Researcher: The target is a FixH family protein from Bacillus, possibly just one domain of it: MRKTTLYLTIVFVLFLSACSLNEDVAKRYKQELPLRVEVMIPERFSEGKPESIDAVLTQNGERVVNPSFVHFEIWKQDGSVRYPMEEAEDIGDGTYRITKDFEQDGLYFVKVHASSAGSTIIPTTQFVVGGLSASDIEYLEKGMKAETPTKETHH

The starting design is a 67-residue minibinder: SPSEAEYRAMISGANSIGKGLFKMLKAVKNSGAKDKELIQIIKDLIKFWVDIVRRLLFRLNKHIQNQ

Folding the sequences together gives this model.
Amino acid sequence: MRKTTLYLTIVFVLFLSACSLNEDVAKRYKQELPLRVEVMIPERFSEGKPESIDAVLTQNGERVVNPSFVHFEIWKQDGSVRYPMEEAEDIGDGTYRITKDFEQDGLYFVKVHASSAGSTIIPTTQFVVGGLSASDIEYLEKGMKAETPTKETHH
Amino acid sequence: SPSEAEYRAMISGANSIGKGLFKMLKAVKNSGAKDKELIQIIKDLIKFWVDIVRRLLFRLNKHIQNQ
Repeated sequence: MRKTTLYLTIVFVLFLSACSLNEDVAKRYKQELPLRVEVMIPERFSEGKPESIDAVLTQNGERVVNPSFVHFEIWKQDGSVRYPMEEAEDIGDGTYRITKDFEQDGLYFVKVHASSAGSTIIPTTQFVVGGLSASDIEYLEKGMKAETPTKETHH
Repeated sequence: SPSEAEYRAMISGANSIGKGLFKMLKAVKNSGAKDKELIQIIKDLIKFWVDIVRRLLFRLNKHIQNQ
């Protein structure tokens, strides 16, 4: 009760201080209506079958059913495969899907361009199809960067 | 749970193992010895290593999205 109660009280006060830090983040969130995108990728891809990647859009705590756009761009790390930007299929309840037949193994990136009610978000996610090459290993060892393919020219 | 930096370090470390496995496979194939059992063991280790990297990437992606 004596010293133990004092330590428990100090720990409890420290937890309350941590909640105070989160208050500023929550206040900013309430003043902004950020578009959120959850990119859902299968943990394991089935070889020789079409695979789907889903984007789940929420804004202001609700599913977004009328976005301005939802585009997917997918490319292989070594530059050998590129799926250019494509409008996603609306599969209902704020979920937007792209389906691709991944014929080549390796490290891939998917970039989702999503826009709703004046907000735009562009998350990039990495995923593995089948095995990894020596080039993929070198890339992952040196650090993981989600980069836009440089083969596309807009000059 | 691990931080983003800790996940990236785990993936980098796992990839050093992968480099060793690919070098070993190349060496066994180039030796002229037709040790099919050893080649298959190394291929199975590579499959297991890829599974580890894939799981770490999946968890890293989830960690980033939850921030």

How does it sit on the target?

Modeller: All structures and outcomes here are computed, not measured. Binder helix 1 lies along a target helix: R8 and I11 meet target M144, N15 rests on target I137, L140 and E141, and K19 forms a salt bridge with that glutamate. Binder helix 2 runs from the target loop at L132 across neighbouring strands and loops, with R54, N61 and Q65 hydrogen bonding to the backbone of target E43, Q126 and V39, respectively. This design is our first template, the best so far, against which a candidate is judged.

Researcher: What happens with R to K at position 8 and R to F at position 54?

Modeller: The modelled interaction gets much weaker, with no reliable placement of the binder. In the template, R8 touches target M144, while R54 lies against target R44 and V128. Phenylalanine cannot reproduce the arginine's hydrogen bond to target E43, which may matter, though the shorter lysine could contribute too.

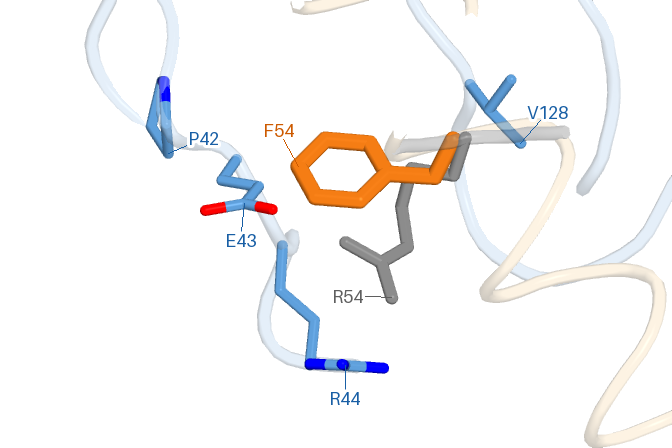
R to F at binder position 54, overlaid on the template pose near target P42, E43, R44 and V128, with the old side chain gray, the new one orange and target residues blue. Throughout, dashed lines are the polar contacts of just the one model drawn; the description keeps to bonds found in a majority of the models.

Researcher: And F to Y at position 58 with Q to N at position 65?

Modeller: That is expected to reduce affinity. On helix 2, Y58 keeps the contact with target E43 and adds P42. N65 retains the hydrogen bond to target V39 and gains a backbone bond to target R36. Binder K19 loses target I137, but overall the contacts don't explain the decline.

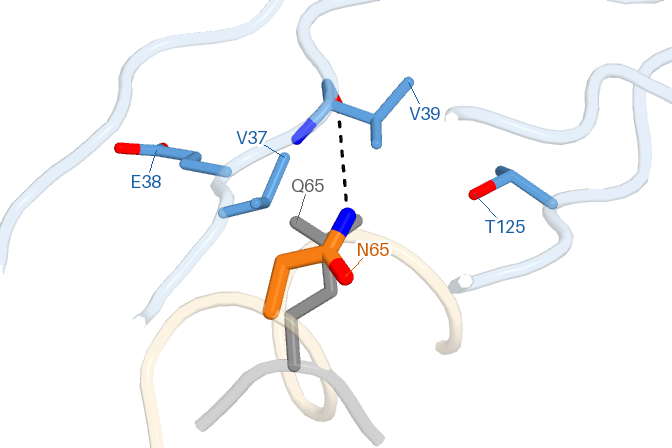
Q to N at binder position 65, with target V37, E38, V39 and T125.

Researcher: How about R to M at position 55 and K to E at position 62?

Modeller: By the model, this candidate is far less likely to bind, and its pose is uncertain. Methionine removes a positive charge near target R44, which looks helpful. But binder K62 forms a salt bridge with target E38, and glutamate there could turn attraction into repulsion.

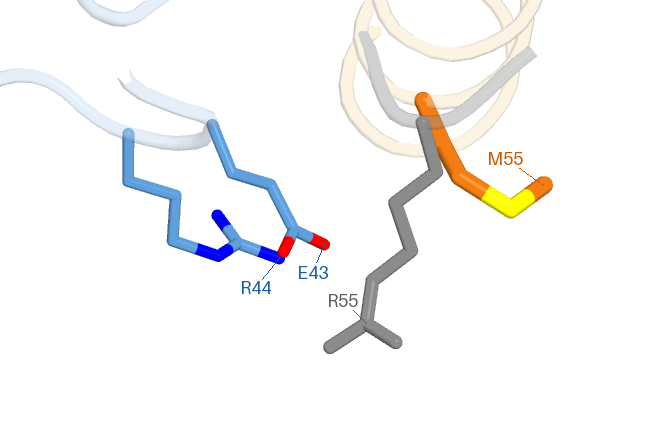
R to M at binder position 55, with target E43 and R44.

Researcher: Next is F to R at position 58 with Q to H at position 65.

Modeller: Predicted binding is much weaker, and no dependable pose emerges. Arginine might seem a partner for target E43, but it gives up the flat ring that lies against that residue. Histidine may also miss the target V39 backbone that glutamine reaches.

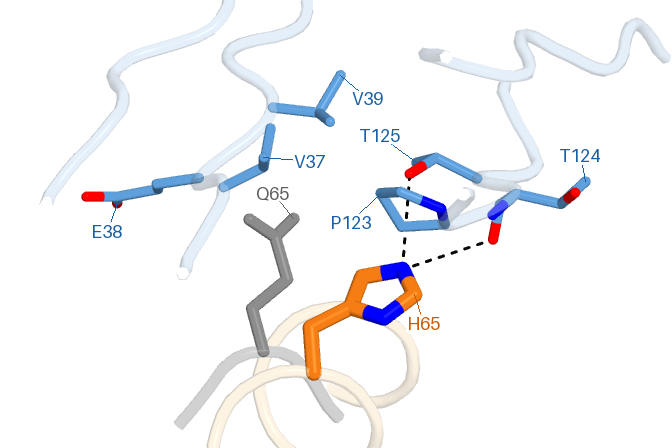
Q to H at binder position 65, with target V37, E38, V39, P123, T124 and T125.

Researcher: What about S to N at position 16 and N to Y at position 61?

Modeller: The pair is expected to reduce affinity sharply, leaving the binder's position unresolved. Binder S16 hydrogen bonds to target E141, and N61 fits against target T125 while bonding to the Q126 backbone. A bulky tyrosine plausibly cannot fill that small amide's role.

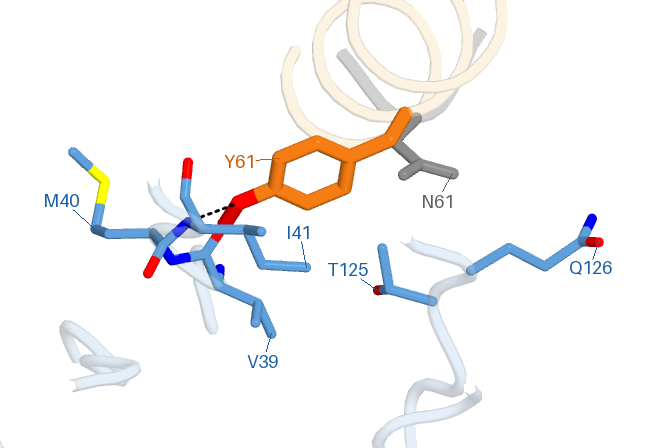
N to Y at binder position 61, with target V39, M40, I41, T125 and Q126.

Researcher: Take G to R at position 18 and R to D at position 54.

Modeller: The modelled interaction weakens greatly, without a trustworthy pose. Binder G18 only grazes target I137, so arginine puts a large charged group beside a hydrophobic residue. Aspartate might attract target R44, but cannot donate the hydrogen bond that R54 makes. Either could be costly.

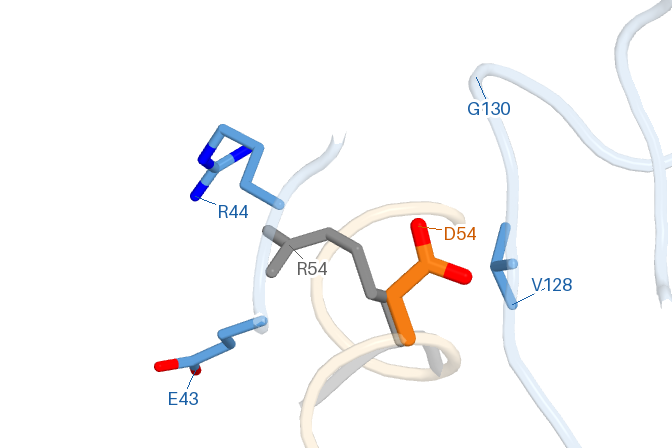
R to D at binder position 54, overlaid on the template pose near target E43, R44, V128 and G130.

Researcher: And V to H at position 53 with Q to W at position 65?

Modeller: This one is predicted to bind more weakly, in a different pose. Binder V53 rests on target L132, whereas H53 just brushes target E147. W65 meets target R36 and I121 instead of bonding to V39. The larger rings may not fit the original arrangement.

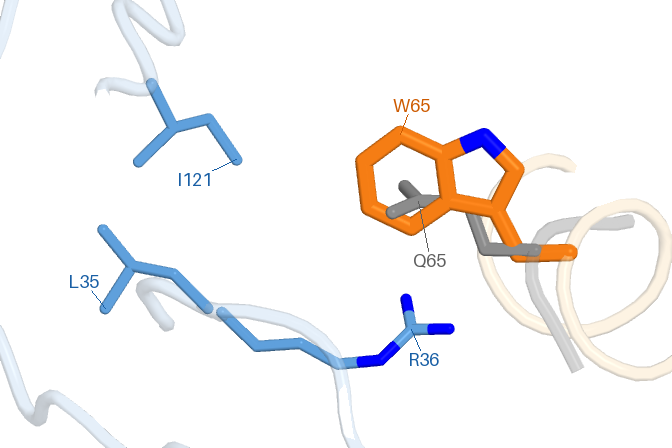
Q to W at binder position 65, with the old binder overlaid on the new pose near target L35, R36 and I121.

Researcher: What of R to L at position 54 and L to P at position 57?

Modeller: Binding becomes far less likely, by the model, which finds no convincing placement. Leucine at 54 forfeits the side-chain hydrogen bond. Binder L57 nestles against target Q126 and L140, and proline there probably both loses that packing and distorts helix 2.

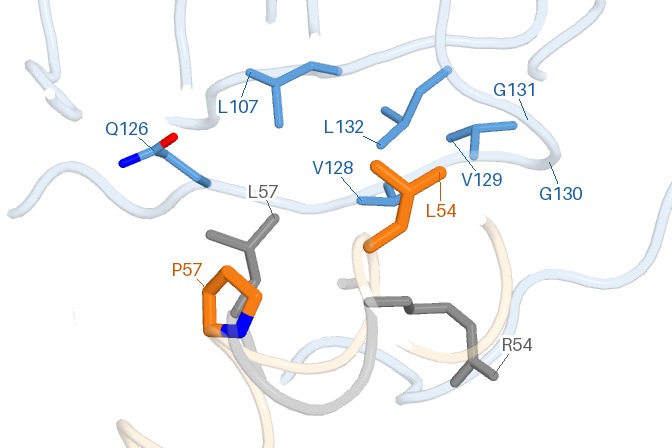
L to P at binder position 57 and R to L at position 54, overlaid on the template pose near target L107, Q126, V128 and L132.

Researcher: How about A to K at position 14 and N to L at position 15?

Modeller: The modelled interaction gets much stronger, and this becomes the template. Position 14 has no consistent target contact before or after. L15 touches the same target residues as asparagine, I137, L140 and E141, but a nonpolar side chain probably suits that largely hydrophobic patch better. Binder R8 also gains a bond to the target G143 backbone, while V53 loses target L132. Leucine is the likelier cause, though it isn't tested alone.

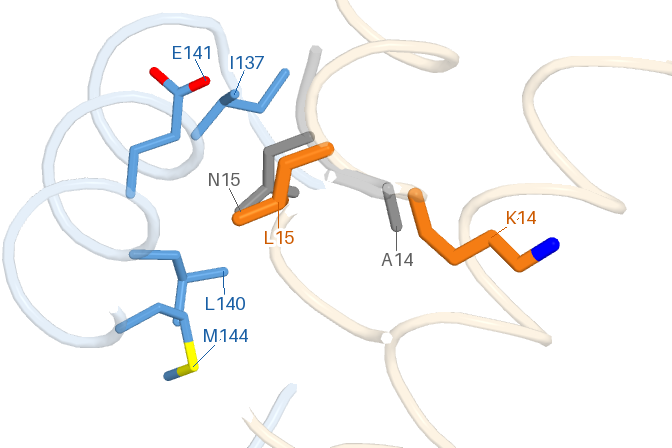
N to L at binder position 15 and A to K at position 14, with target I137, L140, E141 and M144.

Researcher: Now F to Y at position 58 with L to A at position 60.

Modeller: Affinity is expected to fall. Y58 still lies on target E43, but alanine loses the contact that binder L60 makes with target M144, perhaps leaving the methionine less covered. Binder R8 swaps its bond to target G143 for a salt bridge with E147.

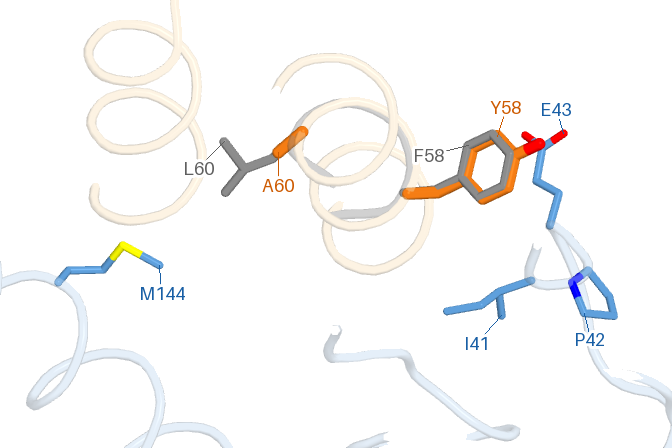
F to Y at binder position 58 and L to A at position 60, with target I41, P42, E43 and M144.

Researcher: And L to F at position 15 with R to S at position 54?

Modeller: The candidate is predicted to bind more weakly. F15 keeps leucine's partners and adds target M144, though binder K19 loses its packing against target E141. S54 still touches target V128 but lacks the bond to E43. Extra contact at position 15 apparently does not offset the losses.

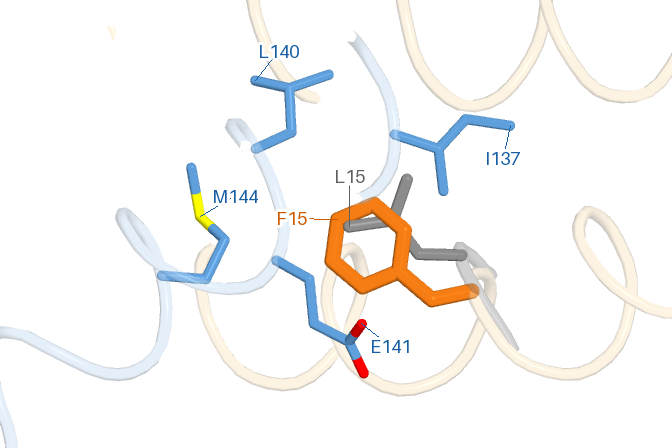
L to F at binder position 15, with target I137, L140, E141 and M144.

Researcher: What happens with R to H at position 54 and Q to H at position 65?

Modeller: The modelled interaction gets far weaker. H54 looks well connected, bonding to the backbone of target P42, E43 and V128 and touching F45 and F127. H65, however, loses the bond to target V39 and only skims V37, P123 and T125. That lost anchor may outweigh the gains.

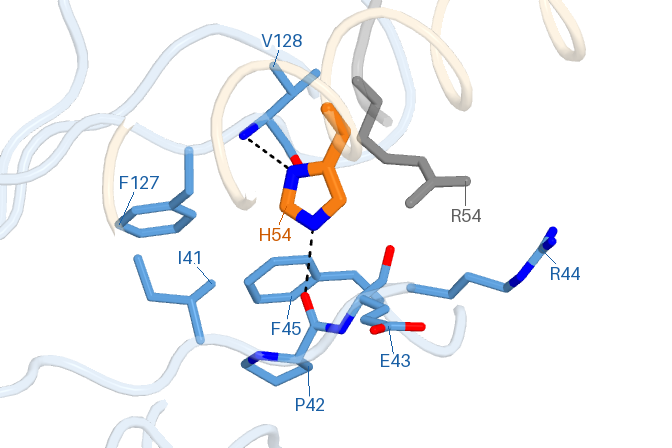
R to H at binder position 54, with target P42, E43, R44, F45, F127 and V128.

Researcher: Consider L to R at position 15 and R to Q at position 54.

Modeller: These replacements should greatly reduce affinity, according to the model, and no firm pose remains. Arginine could pair with target E141, but brings charge onto target I137 and L140. Glutamine can donate hydrogen bonds, yet may be too short to stand in for binder R54.

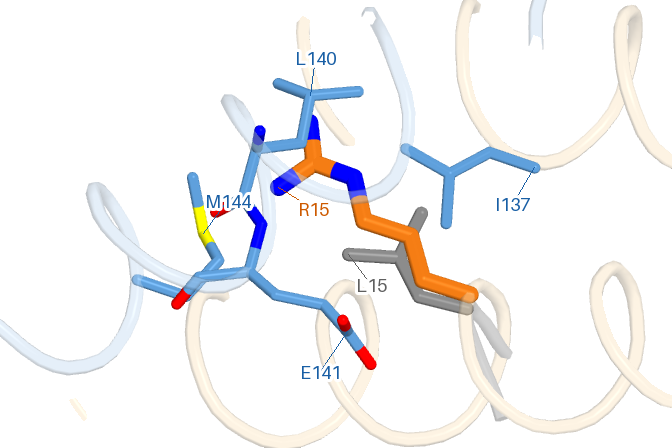
L to R at binder position 15, overlaid on the template pose near target I137, L140, E141 and M144.

Researcher: What about S to A at position 16 and V to A at position 50?

Modeller: That is expected to enhance affinity, so both carry forward into the template. Binder S16 by now hardly reaches target E141, so alanine sacrifices little and favours a helix. Where V50 presses on target G131, A50 lightly brushes G130 to L132. The smaller residue may let helix 2 settle, since binder V53 regains target L132 and L57 gains target F127.

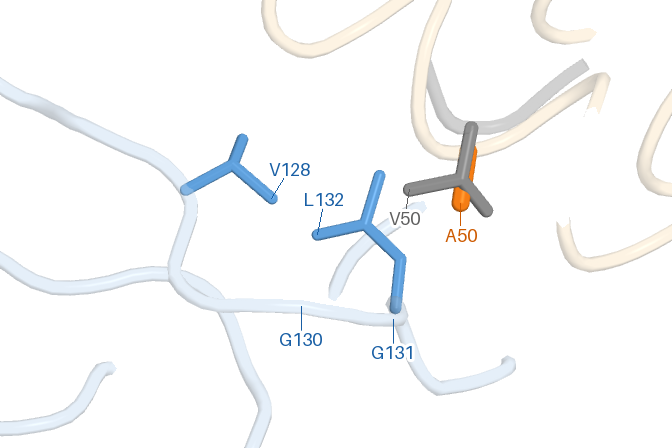
V to A at binder position 50, with target V128, G130, G131 and L132.

Researcher: And S to L at position 12 with G to L at position 18?

Modeller: It is predicted to bind more tightly and becomes the template. The old residues scarcely reach the target. Now L12 lies against target E141, M144 and K145, and L18 against target I137, plausibly extending the hydrophobic face of helix 1. Binder A50 settles on target L132, although W49 loses target L132 and I137, and R8 its bond to target G143.

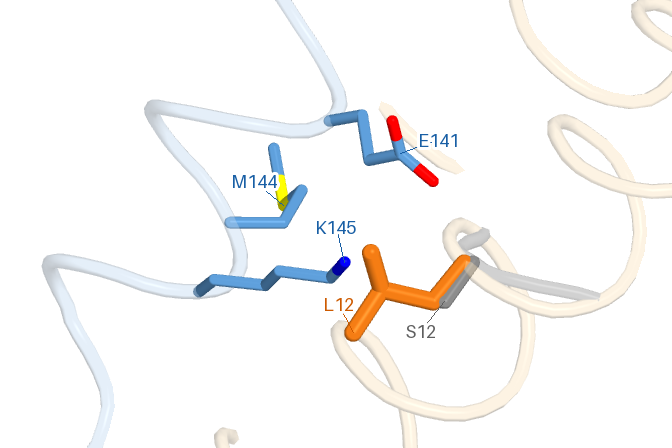
S to L at binder position 12, with target E141, M144 and K145.

Researcher: How about L to W at position 15 and K to E at position 19?

Modeller: By the model, binding is much less likely, with no credible pose. Tryptophan may crowd the site where leucine meets target I137 and L140. Glutamate replaces the salt bridge from binder K19 with a like charge facing target E141.

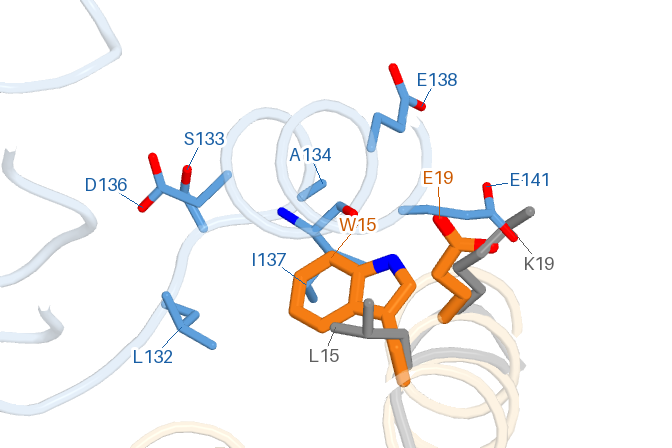
L to W at binder position 15 and K to E at position 19, overlaid on the template pose near target L132, A134, I137, E138 and E141.

Researcher: What of L to S at position 57 and Q to R at position 65?

Modeller: The modelled interaction gets weaker. Binder L57 sits against target Q126 and F127, while serine only grazes V128. R65 touches target E38 and M40 but loses the hydrogen bonds to R36 and V39, and binder N61 loses its packing on target T125. Helix 2 seems to loosen along the strands.

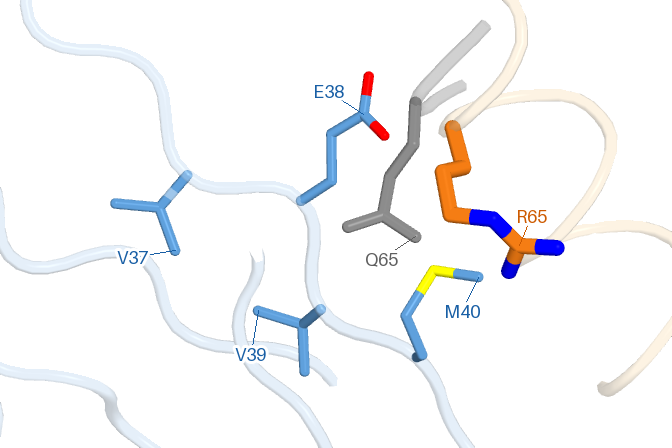
Q to R at binder position 65, with target V37, E38, V39 and M40.

Researcher: Which design comes out best overall?

Modeller: The template carrying L12, K14, L15, A16, L18 and A50, which has a confidently modelled interface and is predicted to bind much more tightly than the start: SPSEAEYRAMILGKLAILKGLFKMLKAVKNSGAKDKELIQIIKDLIKFWADIVRRLLFRLNKHIQNQ

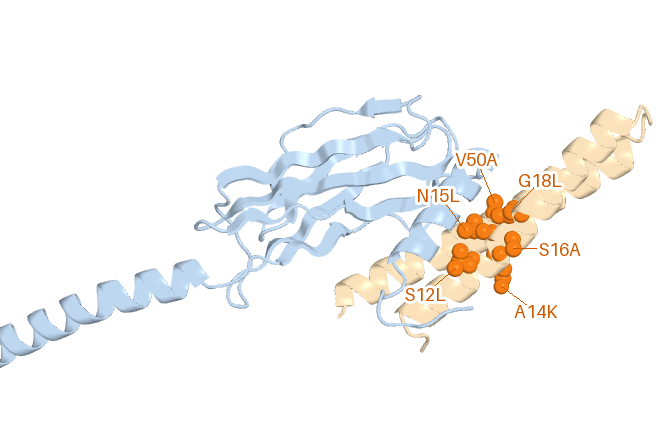
The final complex, with the target pale blue, the binder pale orange and side chains that differ from the start as orange spheres.

Researcher: So what does this target want from a binder?

Modeller: Replacements come in pairs, so individual roles are inferred. The predictions favour a hydrophobic helix 1 face, with leucines at binder positions 12, 15 and 18 covering target I137, L140 and M144, supported by I11 and F22. Positive side chains flank it: binder K19 pairs with target E141, and R8 with target E147.

On helix 2, they favour a small residue at position 50, nonpolar V53, L57 and L60, and phenylalanine at 58. Binder R54, N61 and Q65 supply hydrogen bonds to the target backbone. Every candidate replacing one of those fares worse in the model, even though R54 sits near the like charge of target R44.

The predictions argue against charged or aromatic residues at binder position 15, glutamate facing target E38 or E141, proline within helix 2, and shrinking L57 or L60. Added contacts alone do not ensure stronger predicted binding.